Student: The target is a DUF2262 domain-containing protein from Brachyspira hampsonii: MNIKKTVTDFLIDKQCLELAQEWVITNEQIDENTYKNQSGELITIPIKEEDFFNAIYIDTILIDFDEDETRPDTTLHILFEPDYFKHHSLIIYIDGERNIEYGDIAG

The starting nanobody, numbered sequentially, is: EVQLVESGGGTVQPGGSLRLSCEVSGTIVSSNPMGWDRQAPGKQRELVATIFSKGFTAYADSVKGRFAISRDKDKNTVYLEMNNLKPEDTAVYYCDVHTFDSSSGTWKRSWGQGTQVTVSS

Predicted structure:
């Protein structure tokens, strides 16, 4: 499994760029199109697609070996730099049949 | 043209519960990020809870596990269920919405008039 491609495909499929913009605008507004995140970084709306995908990093990979095949086999915690999600991570669950589920936003 | 009307505030004892409502007109609650802010006397307004267009929620650390934001698309209403209330939750609670203004290309934030919540010992 190519983890980078898996994450990228999931983020496109679930329209996470659009979601990121909703989160960014709940931050402190500096001017008409610019917001300051909790770390003091400036983010301009709209977020360019290239910038969004270049900001991704995988914070945590959890692998769960379980006798119950209904539980996720792999859990990915995705973060961004600059931070678009107010210290929250995106969580991707990948089950034993390699079905990919959008799990939650956690922080 | 966007109007928000909060209700459901009141006085409760510590450990009590309240449910705030925010009736919205001029926009659709499920199409926009919406939230609750609060302001206690002499303090800065703080974000309490947000519900995003896709239904994800976020909370201030001080209220996690005690407060729950939700919405009812049919009534165009957003709710804040507040449980295990503490004296420090005493504040005026404001409902807000962010809407995209296509003519200017910017997001606009609108607020209601607020509803008082008092938690007295």
């Amino acid at each position: 499994m190519n983890i980078k491609k898996t994450v990228t495909d999931f983020l496109i499929d679930k329209q996470c760029l659009e979601l990121a913009q909703e989160w960014v605008i709940t931050n402190e507004q500096i001017d008409e199109n610019t917001y300051k995140n909790q770390s003091g970084e400036l983010i301009t709306i709209p977020i360019k697609e290239e910038d969004f995908f270049n900001a991704i990093y995988i914070d945590t990979i959890l692998i769960d070996f379980d006798e119950d095949e209904t539980r996720p086999d792999t859990t990915l915690h995705i973060l961004f730099e600059p931070d678009y999600f107010k210290h929250h991570s995106l969580i991707i669950y990948i089950d034993g049949e390699r079905n990919i589920e959008y799990g939650d936003i956690a922080g | 043209e966007v109007q928000l009307v909060e209700s459901g505030g009141g006085t409760v004892q510590p450990g009590g519960s309240l449910r705030l409502s925010c009736e919205v007109s001029g926009t659709i609650v499920s199409s926009n990020p919406m939230g609750w802010d609060r302001q206690a006397p002499g303090k800065q307004r703080e974000l309490v809870a947000t519900i995003f267009s896709k239904g994800f929620t976020a909370y201030a650390d001080s209220v996690k596990g005690r407060f729950a934001i939700s919405r009812d698309k049919d009534k165009n209403t957003v709710y804040l269920e507040m449980n295990n209330l503490k004296p420090e939750d005493t504040a005026v609670y404001y409902c807000d919405v962010h809407t995209f203004d296509s003519s200017s290309g910017t997001w606009k934030r609108s607020w209601g008039q607020g509803t008082q919540v008092t938690v007295s010992s």

Tutor: All the structures and binding outcomes here are computed predictions rather than measurements.

Student: Is swapping F52V, S53G, S104D and W107Y together in the binder favourable?

Tutor: No, it is predicted to be unfavourable. In the starting design, our incumbent, CDR2's Phe52 rests against target Glu22 and Trp23, and Ser53 hydrogen-bonds to Glu22. In CDR3, Ser104 grazes target Glu32 and Trp107 meets Ile25. The variant has no reliable pose, so losing the Phe52 ring or Ser53 hydroxyl is only a possible cause.

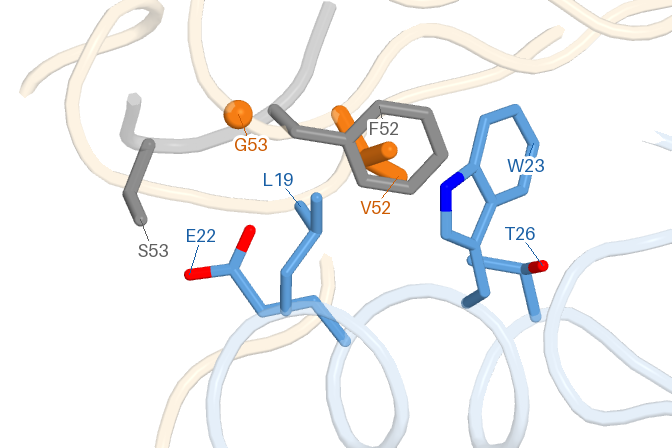
F52V and S53G near target Glu22 and Trp23, with old side chains gray, new ones orange and target residues blue. Dashes in these pictures mark polar contacts in a single prediction; the discussion ignores those that don't recur across predictions.

Student: How does W107Y alone compare with the incumbent?

Tutor: Its predicted affinity is a close match. Tyrosine covers target Ile25 as tryptophan does, and binder Phe52 picks up target Leu19. A smaller aromatic ring seems sufficient, but the incumbent stays.

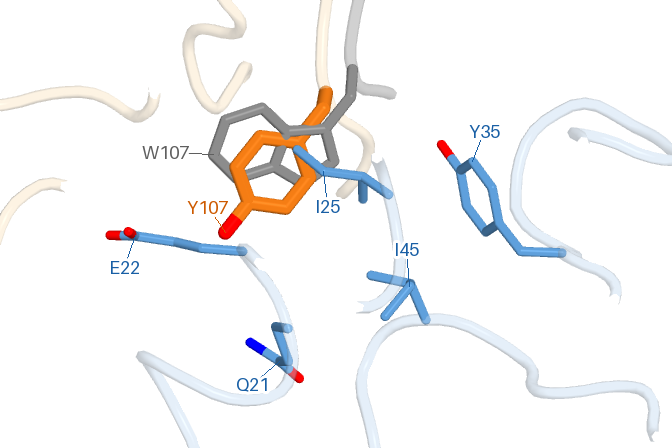
W107Y near target Ile25, Tyr35 and Ile45.

Student: Do P33D, T50F, F52Y and H98W make a better binder?

Tutor: No, a far poorer one in the prediction. CDR1's Pro33 lies against target Glu22, CDR2's Thr50 brushes Thr26, and CDR3's His98 touches Ile25 and Thr26 while hydrogen-bonding to the Ile25 backbone. The variant cannot be placed with confidence. Charge repulsion from Glu22 or crowding by larger rings could be responsible.

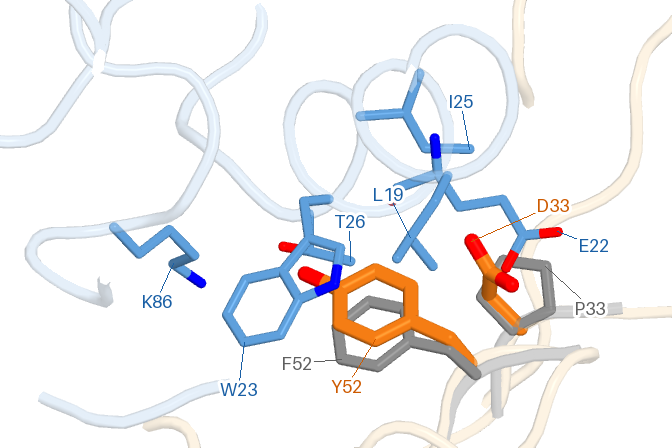
F52Y and P33D laid onto the incumbent's pose, near target Glu22, Trp23 and Thr26.

Student: Should I worry that F52Y with W107I might wreck binding?

Tutor: Yes, binding is predicted to worsen sharply. The incumbent's rings at these positions cover target Glu22, Trp23 and Ile25. With no trustworthy pose, I can't separate the added hydroxyl at 52 from the lost ring at 107.

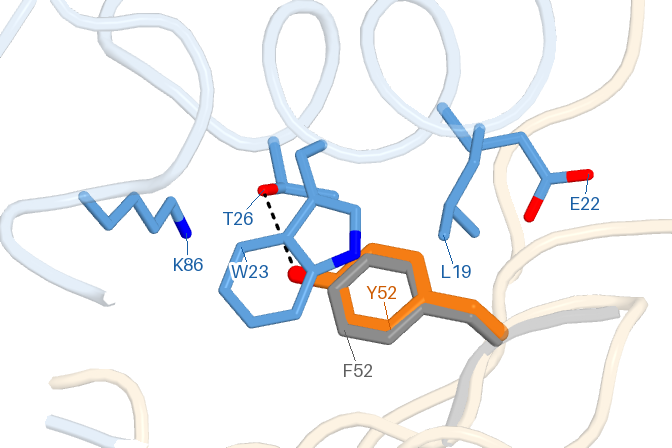
F52Y near target Glu22, Trp23 and Thr26.

Student: Is P33N a favourable change?

Tutor: No, the prediction is strongly unfavourable, and no dependable pose emerges. This single swap shows that binder Pro33 matters. Proline offers target Glu22 a compact nonpolar surface and restricts its own backbone, so asparagine may cost both fit and loop shape.

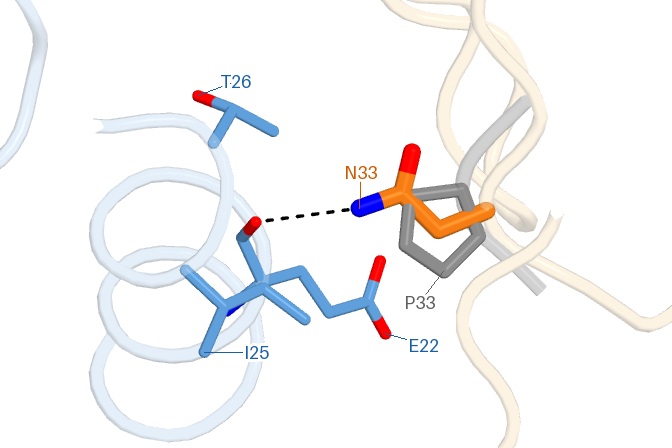
P33N near target Glu22, Ile25 and Thr26.

Student: Where does S53T with W107Y stand against the incumbent?

Tutor: About level in modelled affinity. Threonine keeps serine's hydrogen bonding to target Glu22, including the backbone interaction, and adds close contact, plausibly through its methyl group. Binder Tyr107 still meets target Ile25. Neither swap is carried forward.

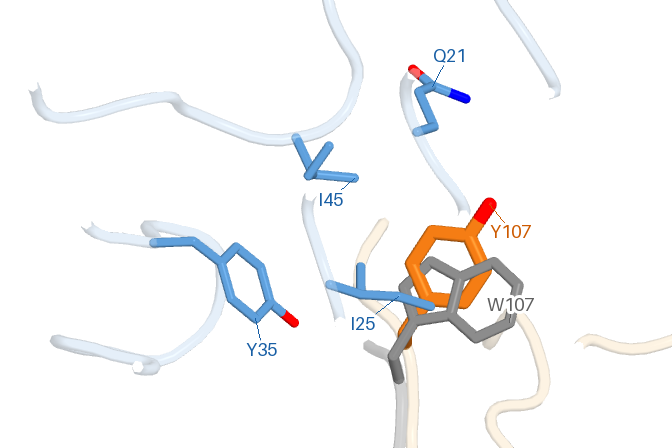
W107Y near target Gln21, Ile25 and Tyr35.

Student: Is the F52W and S53R variant a better binder?

Tutor: No, it is expected to be much poorer. Arginine might seem a good partner for target Glu22, but the binder's Phe52 and Ser53 already sit close against that residue. Larger side chains may not fit, though there is no credible pose to confirm it.

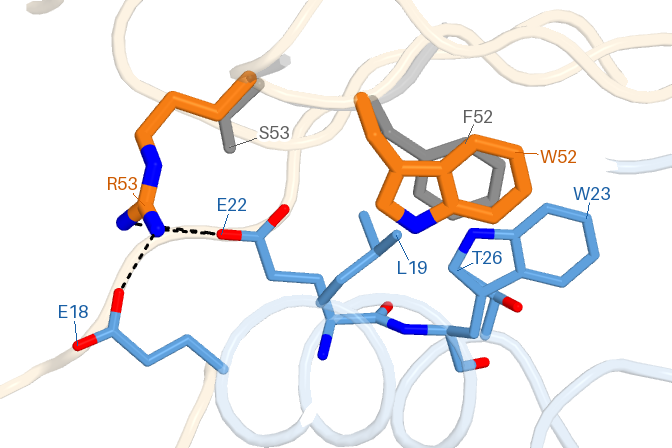
F52W and S53R near target Glu18, Glu22 and Trp23.

Student: Could F52Y with F56L damage binding?

Tutor: No, predicted binding is essentially unchanged, so the incumbent stays. Binder Tyr52 keeps target Glu22 and Trp23 and adds a hydrogen bond to Thr26. Also in CDR2, Leu56 touches target Leu19 and Ile105 as phenylalanine does. Tyr52 can therefore be tolerated, which casts suspicion on W107I in their earlier pairing.

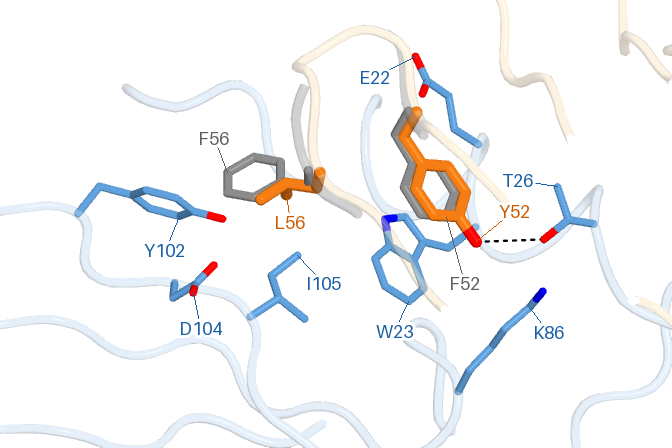
F52Y and F56L near target Trp23, Thr26 and Ile105.

Student: Does S104R favour binding?

Tutor: It is predicted to be neutral and isn't kept. Serine hardly reaches target Glu32, while arginine forms a salt bridge with it. Perhaps the pairing only repays the cost of shedding water and restraining a flexible side chain.

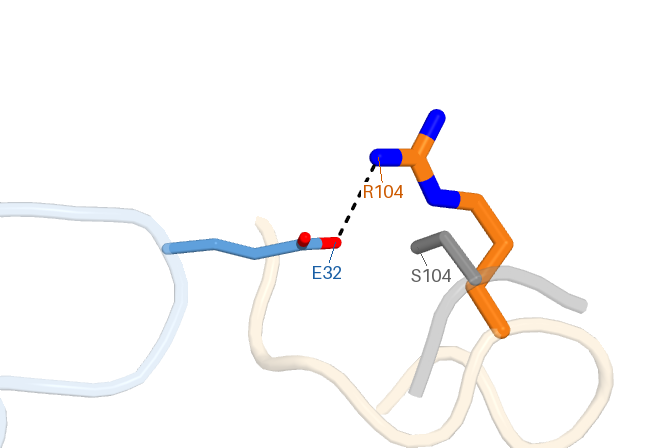
S104R near target Glu32.

Student: How does P33E with F52L compare?

Tutor: It falls far short in predicted affinity and lacks a convincing pose. The swaps put an acid where binder Pro33 meets target Glu22 and remove the ring against Trp23. Losing proline may be enough, judging from P33N.

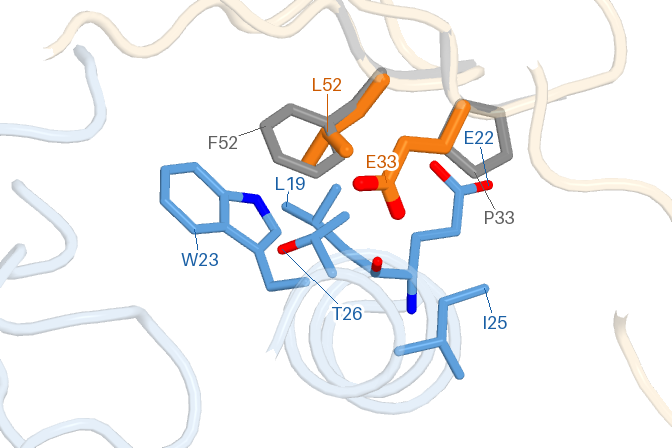
F52L and P33E laid onto the incumbent's pose, near target Glu22 and Trp23.

Student: Do K54R and F56Y give a better binder?

Tutor: Yes, the prediction improves, and this becomes the incumbent. CDR2's Lys54 hydrogen-bonds to target Gln15, whereas arginine bonds to the backbones of Lys14 and Gln15 and lies along Leu19. Its broad guanidinium group suits backbone carbonyls. Binder Tyr56 retains target Leu19 and Ile105, so the contacts point to arginine, though the swaps come together.

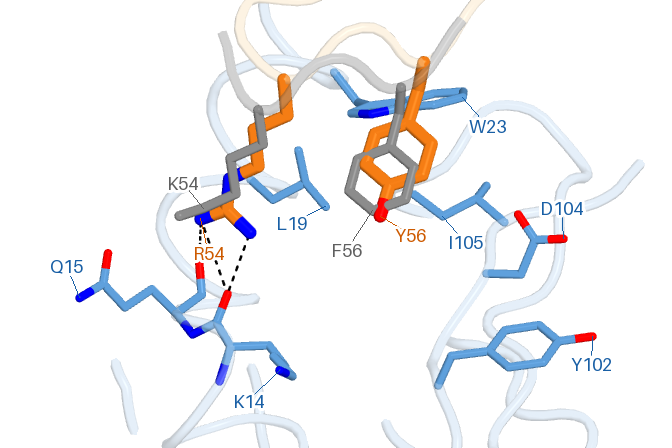
F56Y and K54R near target Lys14, Gln15, Leu19 and Ile105.

Student: Is there reason to fear A58D?

Tutor: No, it should enhance binding, according to the prediction, and it joins the incumbent. Alanine at this CDR2 position touches target Trp23. Aspartate keeps that contact and hydrogen-bonds to target His88, which probably explains the gain.

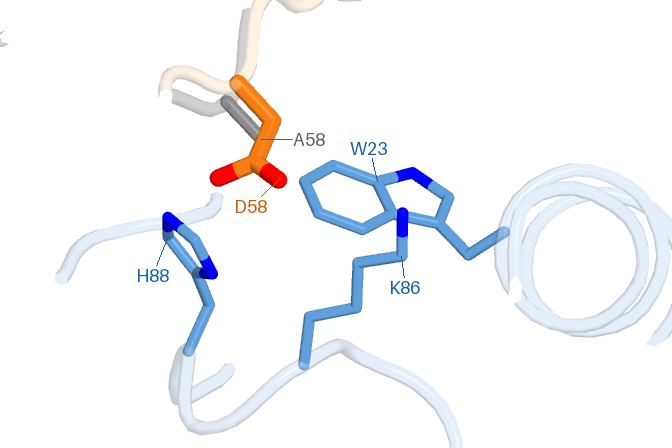
A58D near target Trp23, Lys86 and His88.

Student: Is W107Q favourable?

Tutor: No, it is computed to be unfavourable. Glutamine still reaches target Ile25, but it is smaller and more polar. Since tyrosine is tolerated here, that hydrophobic side chain seems to prefer an aromatic face.

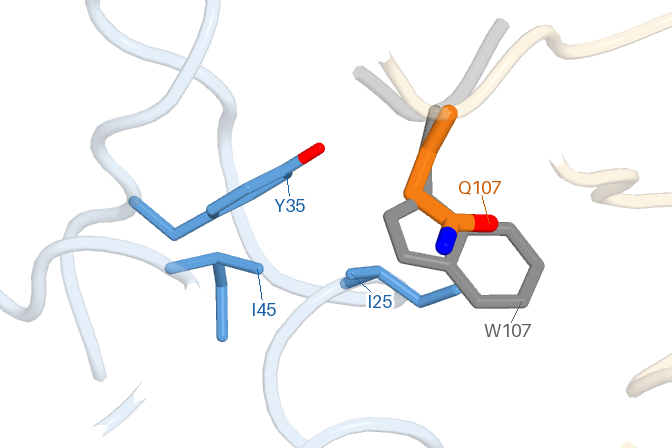
W107Q near target Ile25, Tyr35 and Ile45.

Student: How does reversing a swap, with Y56F, compare with the incumbent?

Tutor: The two are closely matched in predicted affinity, and Tyr56 stays. Phenylalanine keeps target Leu19 and Ile105 and adds Tyr102 and Asp104. The hydroxyl appears dispensable, which supports binder Arg54 as the source of the earlier gain.

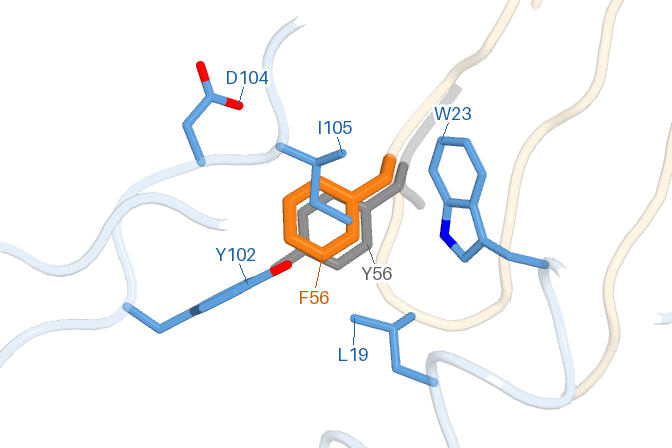
Y56F near target Leu19, Tyr102, Asp104 and Ile105.

Student: Is the H98Y and W107Y version a better binder?

Tutor: No, they are predicted to be on par, so nothing changes. In this incumbent, His98 touches only target Ile25, and tyrosine there adds Thr26. Binder Tyr107 keeps target Ile25 and adds Ile45. The contacts don't explain why wider coverage brings no gain.

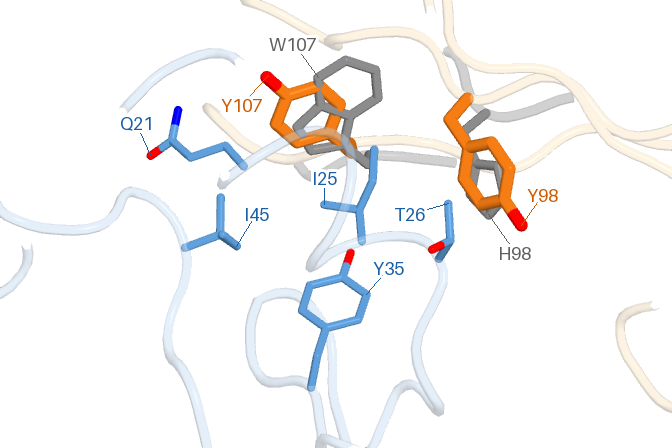
W107Y and H98Y near target Ile25, Thr26 and Ile45.

Student: Might P33V, T50K, S53G and R54Y ruin binding?

Tutor: Yes, a large loss is predicted. Binder Val33 still meets target Glu22, and Lys50 presses more closely on Thr26. But Gly53 keeps only the backbone hydrogen bond to Glu22, and Tyr54 bonds to the target's Lys14 backbone while losing Gln15 and Leu19. Those losses and the missing proline could all contribute.

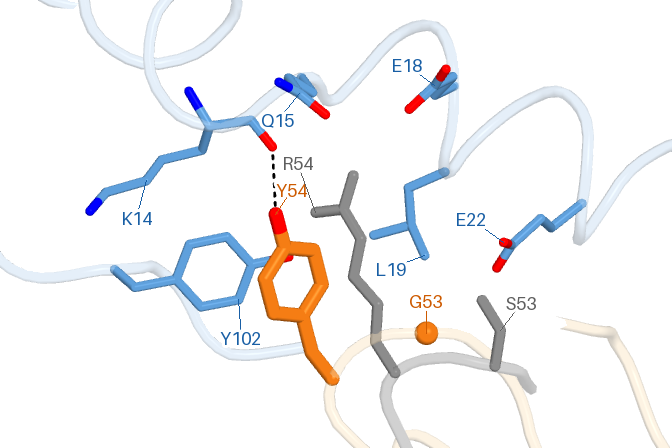
R54Y and S53G near target Lys14, Gln15, Leu19 and Glu22.

Student: Is combining P33Y, F52Y, R54E and W107V favourable?

Tutor: No, it is predicted to be very unfavourable, and its pose is uncertain. It replaces the binder's proline against target Glu22, alters the ring against Trp23, reverses the charge beside the Lys14 and Gln15 backbones, and removes the aromatic over Ile25. No one swap can be blamed.

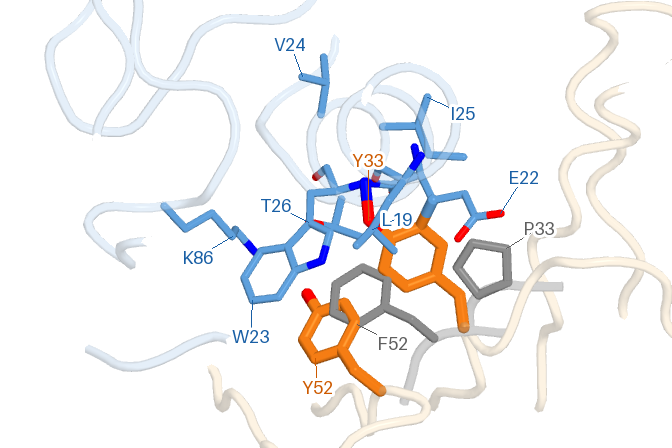
F52Y and P33Y near target Glu22, Trp23 and Thr26.

Student: How do S53T, Y56F, H98I and T106Y together compare?

Tutor: They outperform the incumbent in predicted affinity and are all kept. Binder Thr53 preserves the hydrogen bonding to target Glu22 and fits against it. Phe56 keeps target Leu19 and trades Ile105 for Trp23 and Tyr102. In CDR3, Ile98 covers target Thr26 as well as Ile25, Tyr106 extends threonine's Glu32 contact to Asn33, and the unchanged Arg109 gains a hydrogen bond to the Thr26 backbone. S53T and Y56F appear in neutral variants earlier, so the CDR3 swaps are likelier contributors, but neither is isolated.

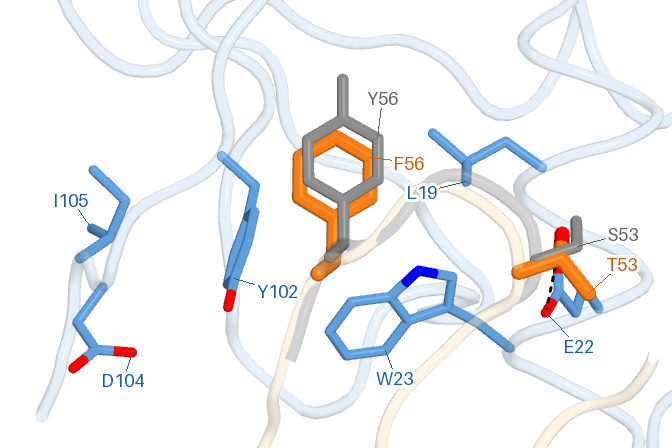
Y56F and S53T near target Leu19, Glu22, Trp23 and Tyr102.

Student: Which design is best overall?

Tutor: That one, with a confidently modelled interface and far better predicted binding than the start. It carries S53T, K54R, A58D, H98I and T106Y, with position 56 back to phenylalanine: EVQLVESGGGTVQPGGSLRLSCEVSGTIVSSNPMGWDRQAPGKQRELVATIFTRGFTDYADSVKGRFAISRDKDKNTVYLEMNNLKPEDTAVYYCDVITFDSSSGYWKRSWGQGTQVTVSS

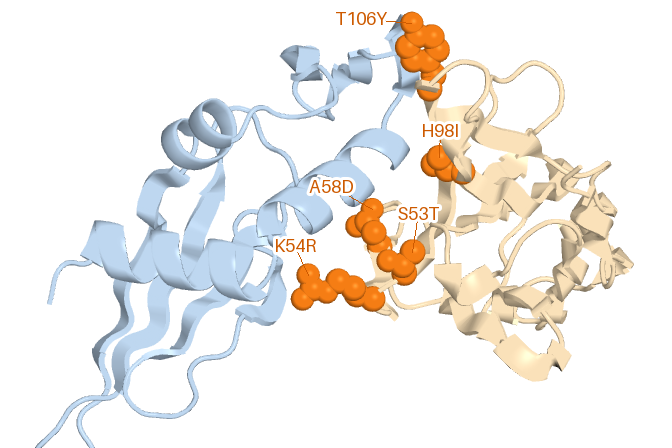
The final complex, with the target pale blue, the binder pale orange and side chains that differ from the start as orange spheres.

Student: What does this target want from a binder?

Tutor: The predictions favour covering its helical patch of Leu19, Glu22, Trp23, Ile25 and Thr26. On the binder, that means proline at 33, phenylalanine or possibly tyrosine at 52, and a small hydroxyl side chain at 53 for target Glu22. Position 56 suits a hydrophobic side chain against target Leu19, and 107 an aromatic over Ile25. Around the patch, they favour binder Arg54 for the target backbone near Lys14 and binder Asp58 for target His88. The binder's Ile98 and Tyr106 belong to the best combination, though their separate worth is unknown.

They argue against replacing Pro33 or putting glutamine at 107 and, less certainly, against glycine or arginine at 53 and nonaromatic residues at 52 or 107. An added salt bridge or wider contact does not by itself ensure better predicted binding.